A glycine in the target, the first of a consecutive pair, leaves the backbone of a surface loop open to approach beside a helix bearing both glutamates and nonpolar side chains. This loop and helix form the heart of the site on a class II aldolase/adducin family protein from Actinomycetes, here paired with a 65-residue minibinder. All structures and binding outcomes below come from computed models of the complex, not from measurement.

Target sequence: MLYEKERQEVVDTCLFMVEENLVVGTAGNVSIRIGDHVVISPSGVDYATMTAKDVVVYDMAGNRVDGDLKPSSELPLHIAVYEATDAQAITHNHAYASTALGLLVDEIPPSHYYSAMFGGVVRVAPYAAFGTDELADNVAAALDGRTGALMKNHGAITIGPSLTKAVNLLPILEYICEIQLRAMSTGAPIALLDEEQMAEAVVGMASYGKQPERK

Starting binder: MTQKEAGKIFYDVLREYFGDDFNINTIFAMYIFMLERDFPLADKTPDEVRSKTRELIEEYKERRR

A model of the two together, with the target as the first chain:
């Protein structure tokens, strides 16, 4: 099996999204780029029973390289993102808070310092029909200088230099969307961090992994 | 040096360099570069924090289009 390790990573990520309640039905998709190949989740397969052999390999021109199942219907979006960014892995889902907040704002307000994990304020790509070049262009623009974006009336996307990096952003993205929604639902003024407070938080987060490896 | 003290220095260097172009996204962009580098602040002097911050800015400049 070509890229068996990477196919298993896609399976594990899809299952993670189910376990974290980030998937509605079979709507999400995940891929890894290896040179000119894309290892991508199949269309319409239940993530709870999916195996590595169900994951498929396509080239950057959209031709099948390995695997028997139909690829995700959003393969064109994945290819376009790989062409427009330095991404080596992509996750896409229709998570509730991410999708809901995208209906209300054009960017996630930087009310929480976890926004730093995306390289900038997370944008909401304008709506376009799935499977279109317009959607791909809007998402690529939203991902300029960012490792995540929301997709208006659609869902959310994360990217990274590895699938682990892209996946680790998923709970964070849903969290910052959820807290923003909960705060907005009260109608009360939302406390914001000023720039100096945000700089302090960023420095603190950058130092976070300097603890000894004991647990 | 405390995180608050280091954060203040980091903020001041960024503001000095970026001037009117400074905003919240400047801070977030530097965080990504901090993750790619060893940026431990715990036992640093103010001048060491300034120097590290300027190194991050230079890398950012090199990657800009």
């Amino acid at each position: 099996m070509l890229y068996e390790k990477e196919r298993q990573e896609v399976v594990d990520t899809c299952l993670f999204m189910v376990e974290e309640n980030l998937v509605v039905g079979t709507a999400g998709n995940v891929s890894i780029r290896i040179g000119d190949h894309v290892v991508i989740s199949p269309s319409g397969v239940d993530y709870a029973t999916m195996t590595a052999k169900d994951v498929v390999v396509y080239d950057m021109a959209g031709n099948r390289v390995d695997g028997d199942l139909k690829p995700s219907s959003e393969l064109p979006l994945h290819i376009a993102v790989y062409e427009a960014t330095d991404a080596q892995a992509i996750t896409h889902n229709h998570a509730y808070a991410s999708t809901a907040l995208g209906l209300l704002v054009d960017e996630i307000p930087p009310s929480h310092y976890y926004s730093a994990m995306f390289g900038g304020v997370v944008r909401v790509a304008p709506y376009a029909a799935f499977g279109t070049d317009e959607l791909a262009d809007n998402v690529a623009a939203a991902l300029d200088g960012r490792t995540g974006a929301l997709m208006k009336n659609h869902g959310a996307i994360t990217i990274g230099p590895s699938l682990t990096k892209a996946v680790n952003l998923l709970p964070i993205l849903e969290y910052i969307c959820e807290i923003q929604l909960r705060a907005m639902s009260t109608g009360a003024p939302i406390a914001l961090l000023d720039e100096e407070q945000m700089a302090e938080a960023v420095v603190g987060m950058a130092s976070y992994g300097k603890q000894p490896e004991r647990k | 040096m405390t995180q608050k003290e280091a954060g203040k220095i980091f903020y001041d260097v960024l503001r000095e360099y970026f001037g009117d172009d400074f905003n919240i996204n400047t801070i977030f962009a530097m965080y990504i570069f901090m993750l790619e580098r060893d940026f431990p602040l715990a036992d640093k002097t103010p001048d060491e924090v300034r120097s590290k911050t300027r190194e991050l800015i230079e890398e950012y400049k090199e990657r800009r289009r």

The binder's first helix lies along the target helix running from Glu195 to Ser207, while its second also reaches Ala116, Met117 and the loop at Gly119. Residues numbered up to 65 are the binder's, and higher numbers are the target's. Each variant is built on, and compared with, the incumbent, the best design to that point.

The thing to know about Ala6→Glu is that it is predicted to leave the interaction with the target essentially unchanged. Both side chains merely graze Val203 from the first helix, so the position probably lies too far out for a charge to matter. The starting design remains the incumbent.

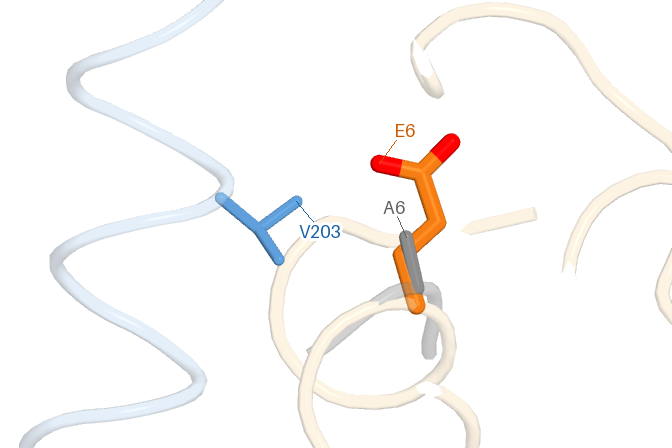
Ala6→Glu beside target Val203, with the old side chain in gray, the new in orange and the target's residues in blue. Throughout, dashed lines are the polar contacts of just the one model drawn; the text counts only contacts that most of the models share.

If Tyr31→Phe goes ahead, the incumbent is expected to be matched as a binder. Either ring, projecting from the second helix, rests against Ala116, Met117, Val202, Met205 and Ala206. The hydroxyl appears dispensable in these nonpolar surroundings, but removing it brings no gain, and Tyr31 stays.

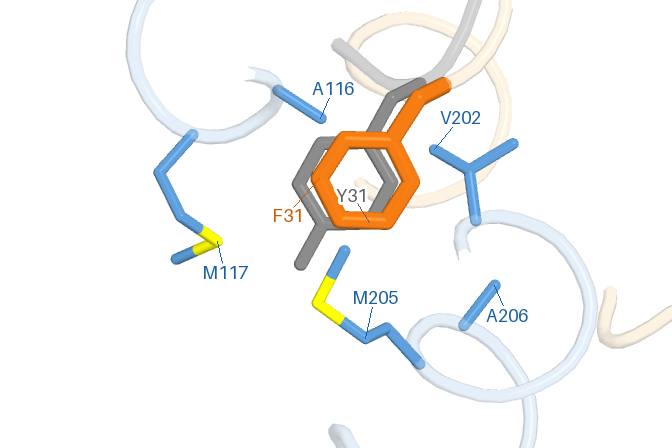
Tyr31→Phe with target Ala116, Met117, Val202, Met205 and Ala206.

The predicted outcome of Phe28→Met for engagement of the target is a large improvement. Methionine gives up Pro110 but keeps the ring's contacts with Ser115, Ala116, Gly119, Gly120, Val121 and Met198. Next door, Ala29 gains a backbone-to-backbone hydrogen bond with Gly119, and Met34 reaches Val202. A slimmer, flexible side chain plausibly lets the second helix settle against the glycine loop. This variant becomes the incumbent.

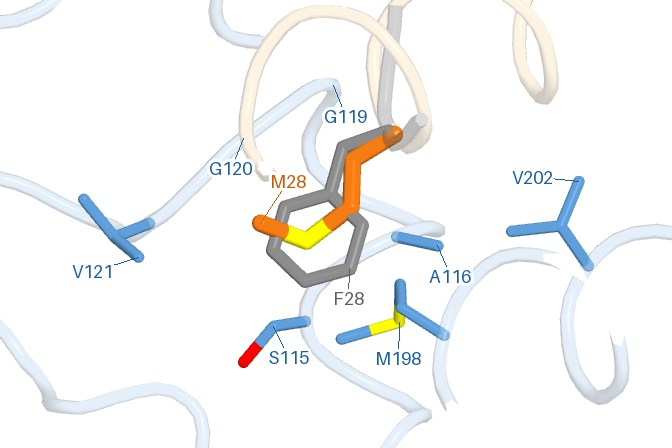
Phe28→Met with target Ser115, Ala116, Gly119, Gly120, Val121 and Met198.

In this model, Ile32→Gln/Arg37→Met appears to leave the binder no better or worse at binding. Glutamine retains isoleucine's contact with Gly119 and adds Thr147, while position 37 has no persistent partner in either form. A neutral polar residue thus seems tolerable at 32, at least in this pairing. Neither substitution is kept.

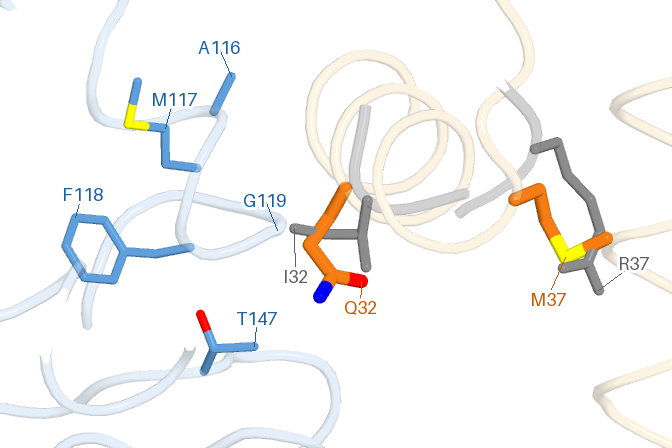
Ile32→Gln/Arg37→Met with target Ala116, Met117, Phe118, Gly119 and Thr147.

What matters about Lys4→Thr/Tyr11→Phe is that it greatly weakens the predicted interaction. In the incumbent's first helix, Lys4 lies against Glu200, and Tyr11 against Glu195 and Glu196; the variant cannot be placed reliably on the target. Removing a positive charge and a hydroxyl from this acidic stretch could be responsible, but the two effects cannot be separated. The pair is discarded.

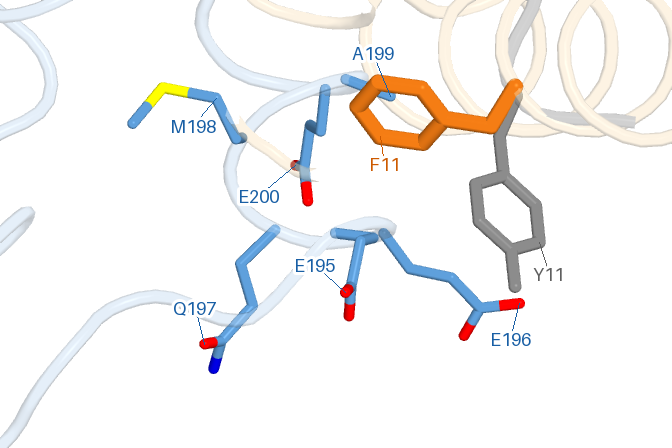
Tyr11→Phe laid onto the earlier design's pose, beside target Glu195 through Glu200.

With Tyr11→Leu in place, the incumbent is predicted to be outperformed. Leucine still touches Glu195 and Glu196, so the tyrosine hydroxyl is not required. Around it, Lys8 loses a salt bridge to Glu196, while Arg15 gains one to Glu195 and Arg63, in the third helix, gains one to Asp86. The smaller side chain may allow a more favorable seating of the binder. Leu11 joins Met28 in the incumbent.

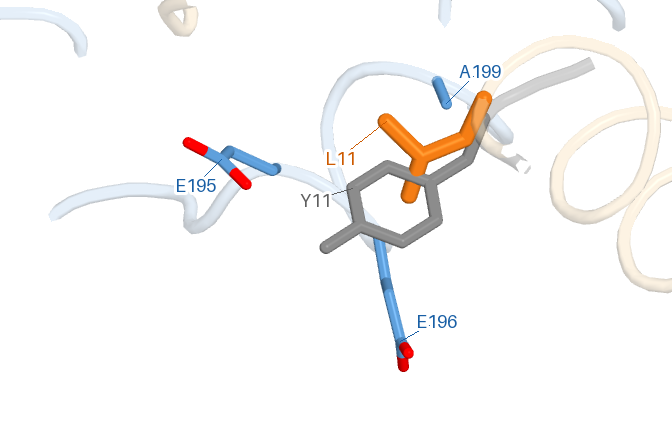
Tyr11→Leu with target Glu195, Glu196 and Ala199.

The computed outcome of Ile24→Lys is a heavy loss of engagement. Isoleucine, early in the second helix, nestles against Pro110 and Met198, whereas the lysine variant yields no dependable arrangement of the complex. Pressing a charge into this nonpolar patch is probably costly, despite the acidic residues nearby. Ile24 is retained.

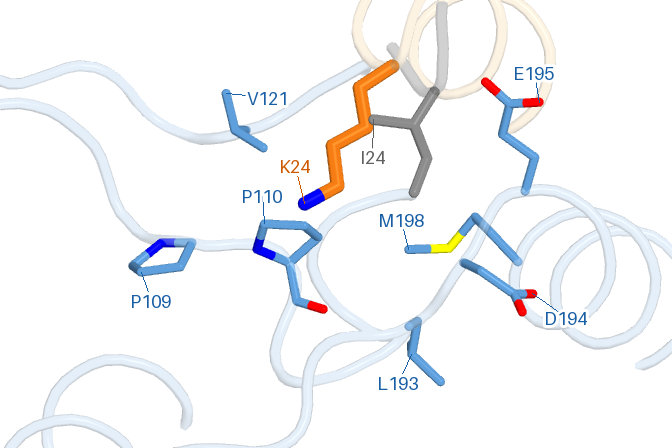
Ile24→Lys laid onto the earlier design's pose, near target Pro110, Asp194, Glu195 and Met198.

In the model, Gln3→Ile/Leu35→Met appears to make the binder better at binding the target. Where glutamine touches only Gly204, isoleucine also covers Glu200 and Val203. At the far end of the second helix, Leu35 has no lasting contact, but Met35 lies against Lys210 and hydrogen-bonds to it through the backbone. Both changes extend the interface, and either could supply the gain. Both are carried forward.

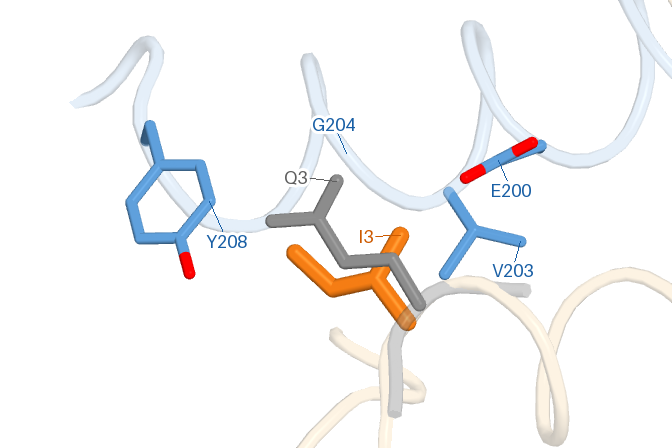
Gln3→Ile with target Glu200, Val203, Gly204 and Tyr208.

The point about Phe22→Val is that it weakens the modelled interaction. From the loop between the first two helices, phenylalanine reaches Glu195, while valine finds no steady partner, and Asn25 also loses contact with Gly120. Valine is probably too short to span the gap, and new contacts from Ile24 to Leu193 and Met28 to Val121 do not compensate. Phe22 stays.

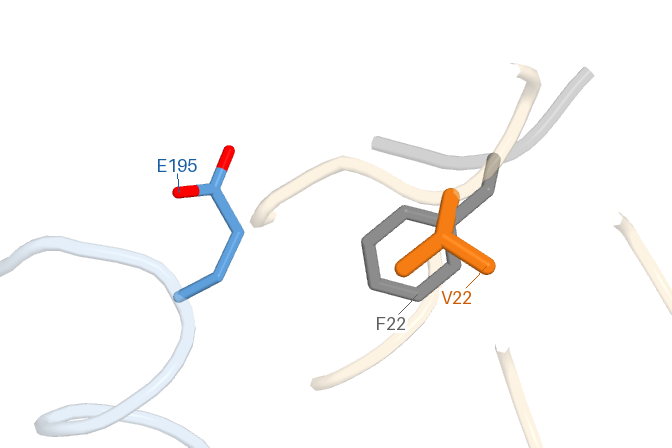
Phe22→Val beside target Glu195.

If Gly7→Phe is made, the incumbent is expected to be by far the better binder. Gly7 sits in the first helix, just brushing Ala199, Glu200 and Val203, and with phenylalanine no credible binding geometry emerges. Those faint contacts may signal a close approach between helices that leaves no room for a ring. The substitution is rejected.

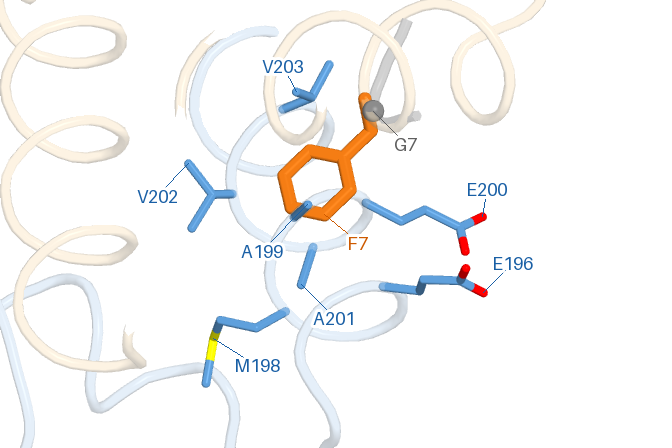
Gly7→Phe laid onto the earlier design's pose, facing target Ala199, Glu200 and Val203.

The predicted outcome of Gly7→Asp is a large loss of engagement. Again the binder finds no reliable position. Aspartate would bring a negative charge close to Glu200, but since neutral phenylalanine fares as badly, crowding is the simplest explanation for both. Glycine is kept.

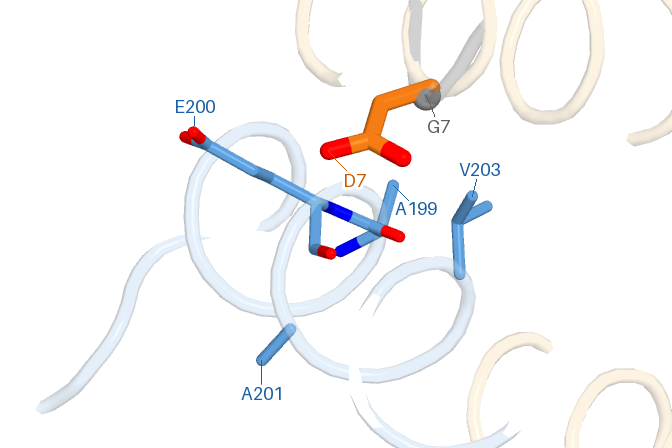
Gly7→Asp laid onto the earlier design's pose, facing target Ala199, Glu200, Ala201 and Val203.

In this model, Glu36→Asp seems to leave binding about where it stands. Glutamate, in the second helix, has no consistent target contact, while aspartate forms a salt bridge with Lys165. An ion pair at the rim may repay little more than the cost of displacing water. The incumbent is unchanged.

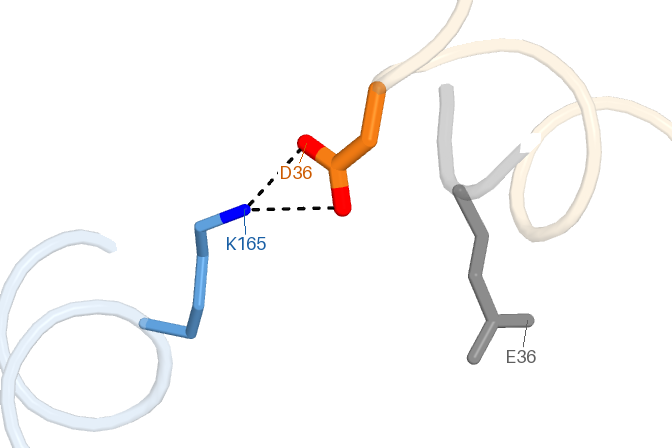
Glu36→Asp beside target Lys165, with the old binder laid onto the new pose.

The thing to know about Ile3→Gln/Phe22→Val is that it is predicted to weaken the interaction. Glutamine keeps Gly204 but relinquishes Glu200 and Val203, valine scarcely reaches Glu195, and Arg64 loses its salt bridge to Asp144. Because Phe22→Val is unfavorable alone, this result does not establish the separate worth of Ile3. Neither change is adopted.

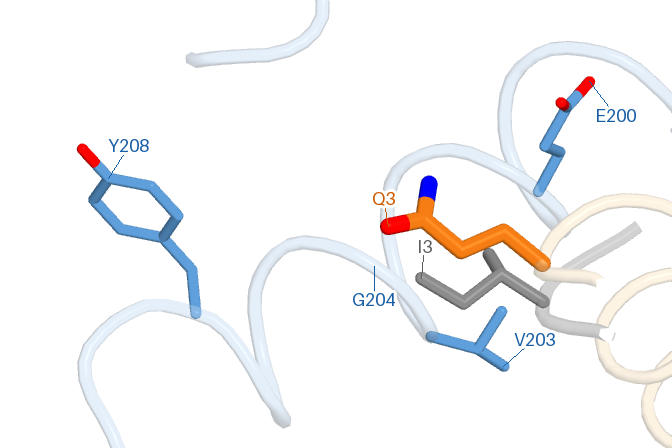
Ile3→Gln with target Glu200, Val203, Gly204 and Tyr208.

Should Asn25→Glu go ahead, the incumbent is predicted to remain much the stronger binder. Glutamate preserves asparagine's hydrogen bond from the second helix to the Val121 backbone and adds a salt bridge with Arg146, but the Gly120 contact and the bridge between Arg64 and Asp144 disappear. A longer, charged side chain may sit poorly against the loop, though the contacts do not fully explain so large a decline. Asn25 remains.

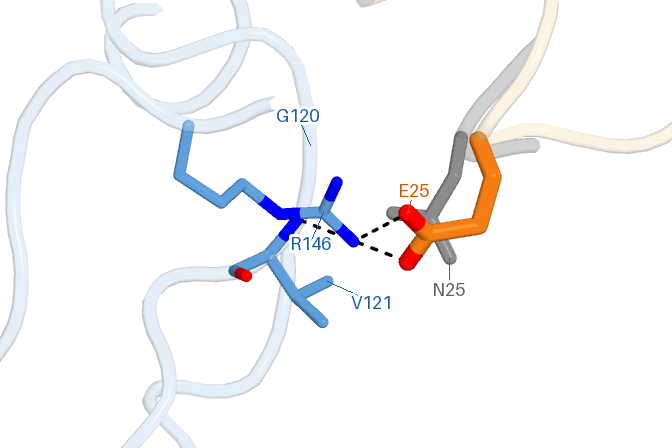
Asn25→Glu with target Gly120, Val121 and Arg146.

For engagement of the target, the computed outcome of Lys4→Leu is a severe loss. Both residues lie against Glu200, so the contacts alone offer no explanation. Lysine's charge may complement the acidic helix even without a defined salt bridge, a reading consistent with the earlier variant containing Thr4. Lys4 is preserved.

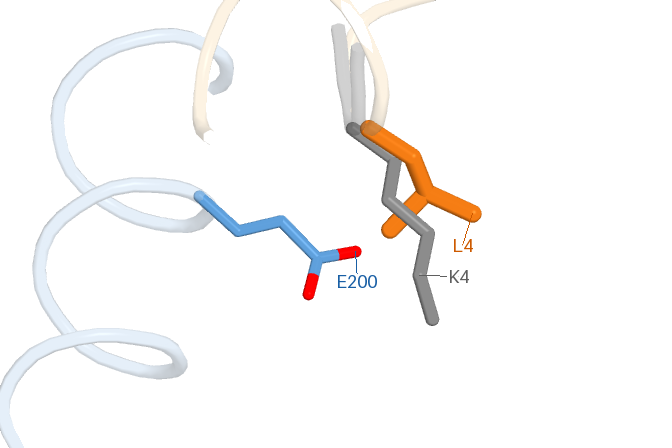
Lys4→Leu beside target Glu200.

In the model, Ile32→Glu appears to leave the binder far worse at binding. Isoleucine rests on Gly119, whereas the glutamate variant has no well-defined placement. Since the similarly sized glutamine is tolerated alongside Met37, the likely difficulty is negative charge near the loop's backbone carbonyls. Ile32 stays.

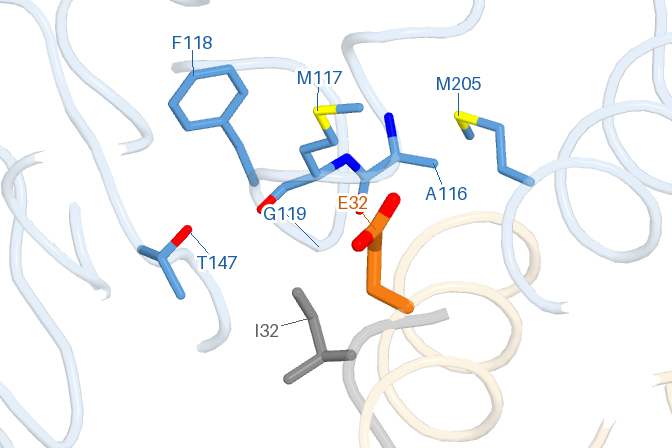
Ile32→Glu laid onto the earlier design's pose, near target Met117, Phe118, Gly119 and Thr147.

What stands out about Met28→Phe is that it weakens the predicted interaction. The restored ring picks up Pro110 and Val121 but loses Gly119, while Phe10 loses Val202, Ile24 loses Pro110 and Asn25 loses Gly120. A rigid ring seems to make its contacts at its neighbors' expense, agreeing with the earlier comparison in the opposite direction. Methionine is retained.

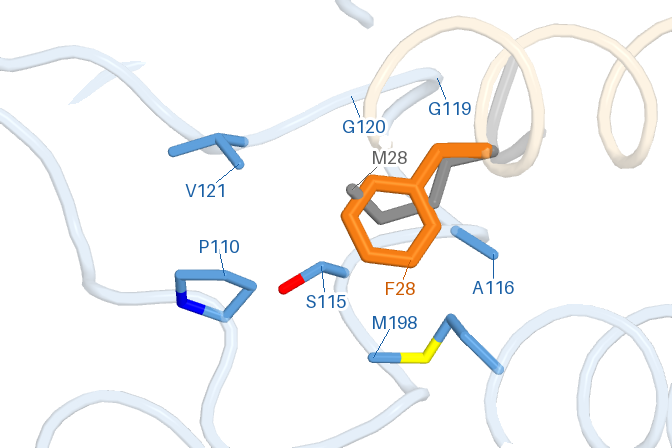
Met28→Phe with target Pro110, Ser115, Ala116, Gly119, Gly120, Val121 and Met198.

If Met28→Thr is introduced, the incumbent is expected to be the better binder. Threonine keeps Ser115, Ala116 and Met198 and replaces methionine's packing on Gly119 and Gly120 with hydrogen bonds to their backbone. These apparently cannot make up for the lost nonpolar volume, suggesting that the position needs length as well as flexibility. Met28 stays.

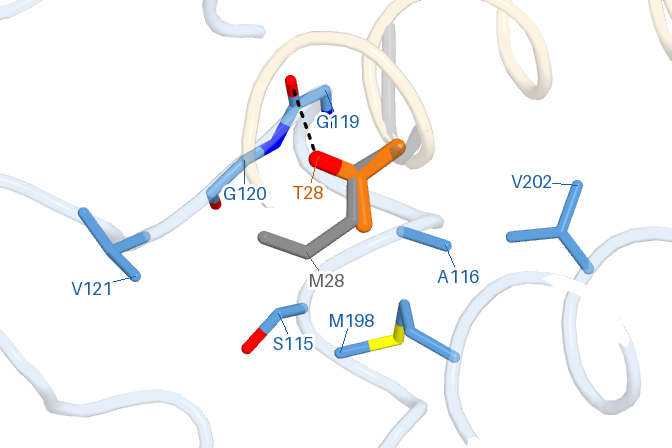
Met28→Thr with target Ser115, Ala116, Gly119, Gly120 and Met198.

The best design overall carries Gln3→Ile/Tyr11→Leu/Phe28→Met/Leu35→Met. It is predicted to bind far better than the starting design, and its interface is modelled with confidence.

Final binder: MTIKEAGKIFLDVLREYFGDDFNINTIMAMYIFMMERDFPLADKTPDEVRSKTRELIEEYKERRR

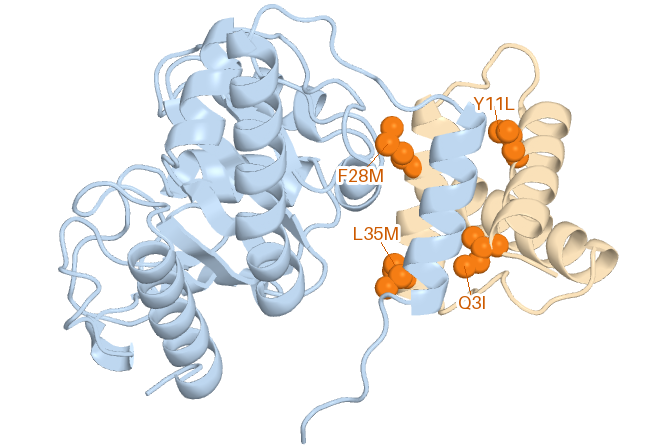
The whole final complex, with the target in pale blue, the binder in pale orange and the side chains that differ from the start as orange spheres.

Against this target, the predictions favor close fit along the Glu195–Ser207 helix and the glycine loop. On the binder's first helix they favor positive Lys4 beside Glu200, glycine at 7, and leucine over tyrosine at 11, with Phe10 covering Ala199, Val202 and Val203 and Arg15 pairing with Glu195. The following loop benefits from the reach of Phe22. On the second helix they favor nonpolar Ile24, neutral Asn25 at the Val121 backbone, flexible Met28 against the glycines, either tested aromatic ring at 31, and an uncharged residue at 32. Ile3 and Met35 are favored as a pair, extending the interface toward Val203 and Lys210. The predictions argue against a ring or an acid at 7, lysine at 24, glutamate at 25 or 32, loss of the charge at 4, a short side chain at 22, and either a rigid ring or a small polar residue at 28. An added salt bridge or hydrogen bond is, by itself, no assurance of better predicted binding.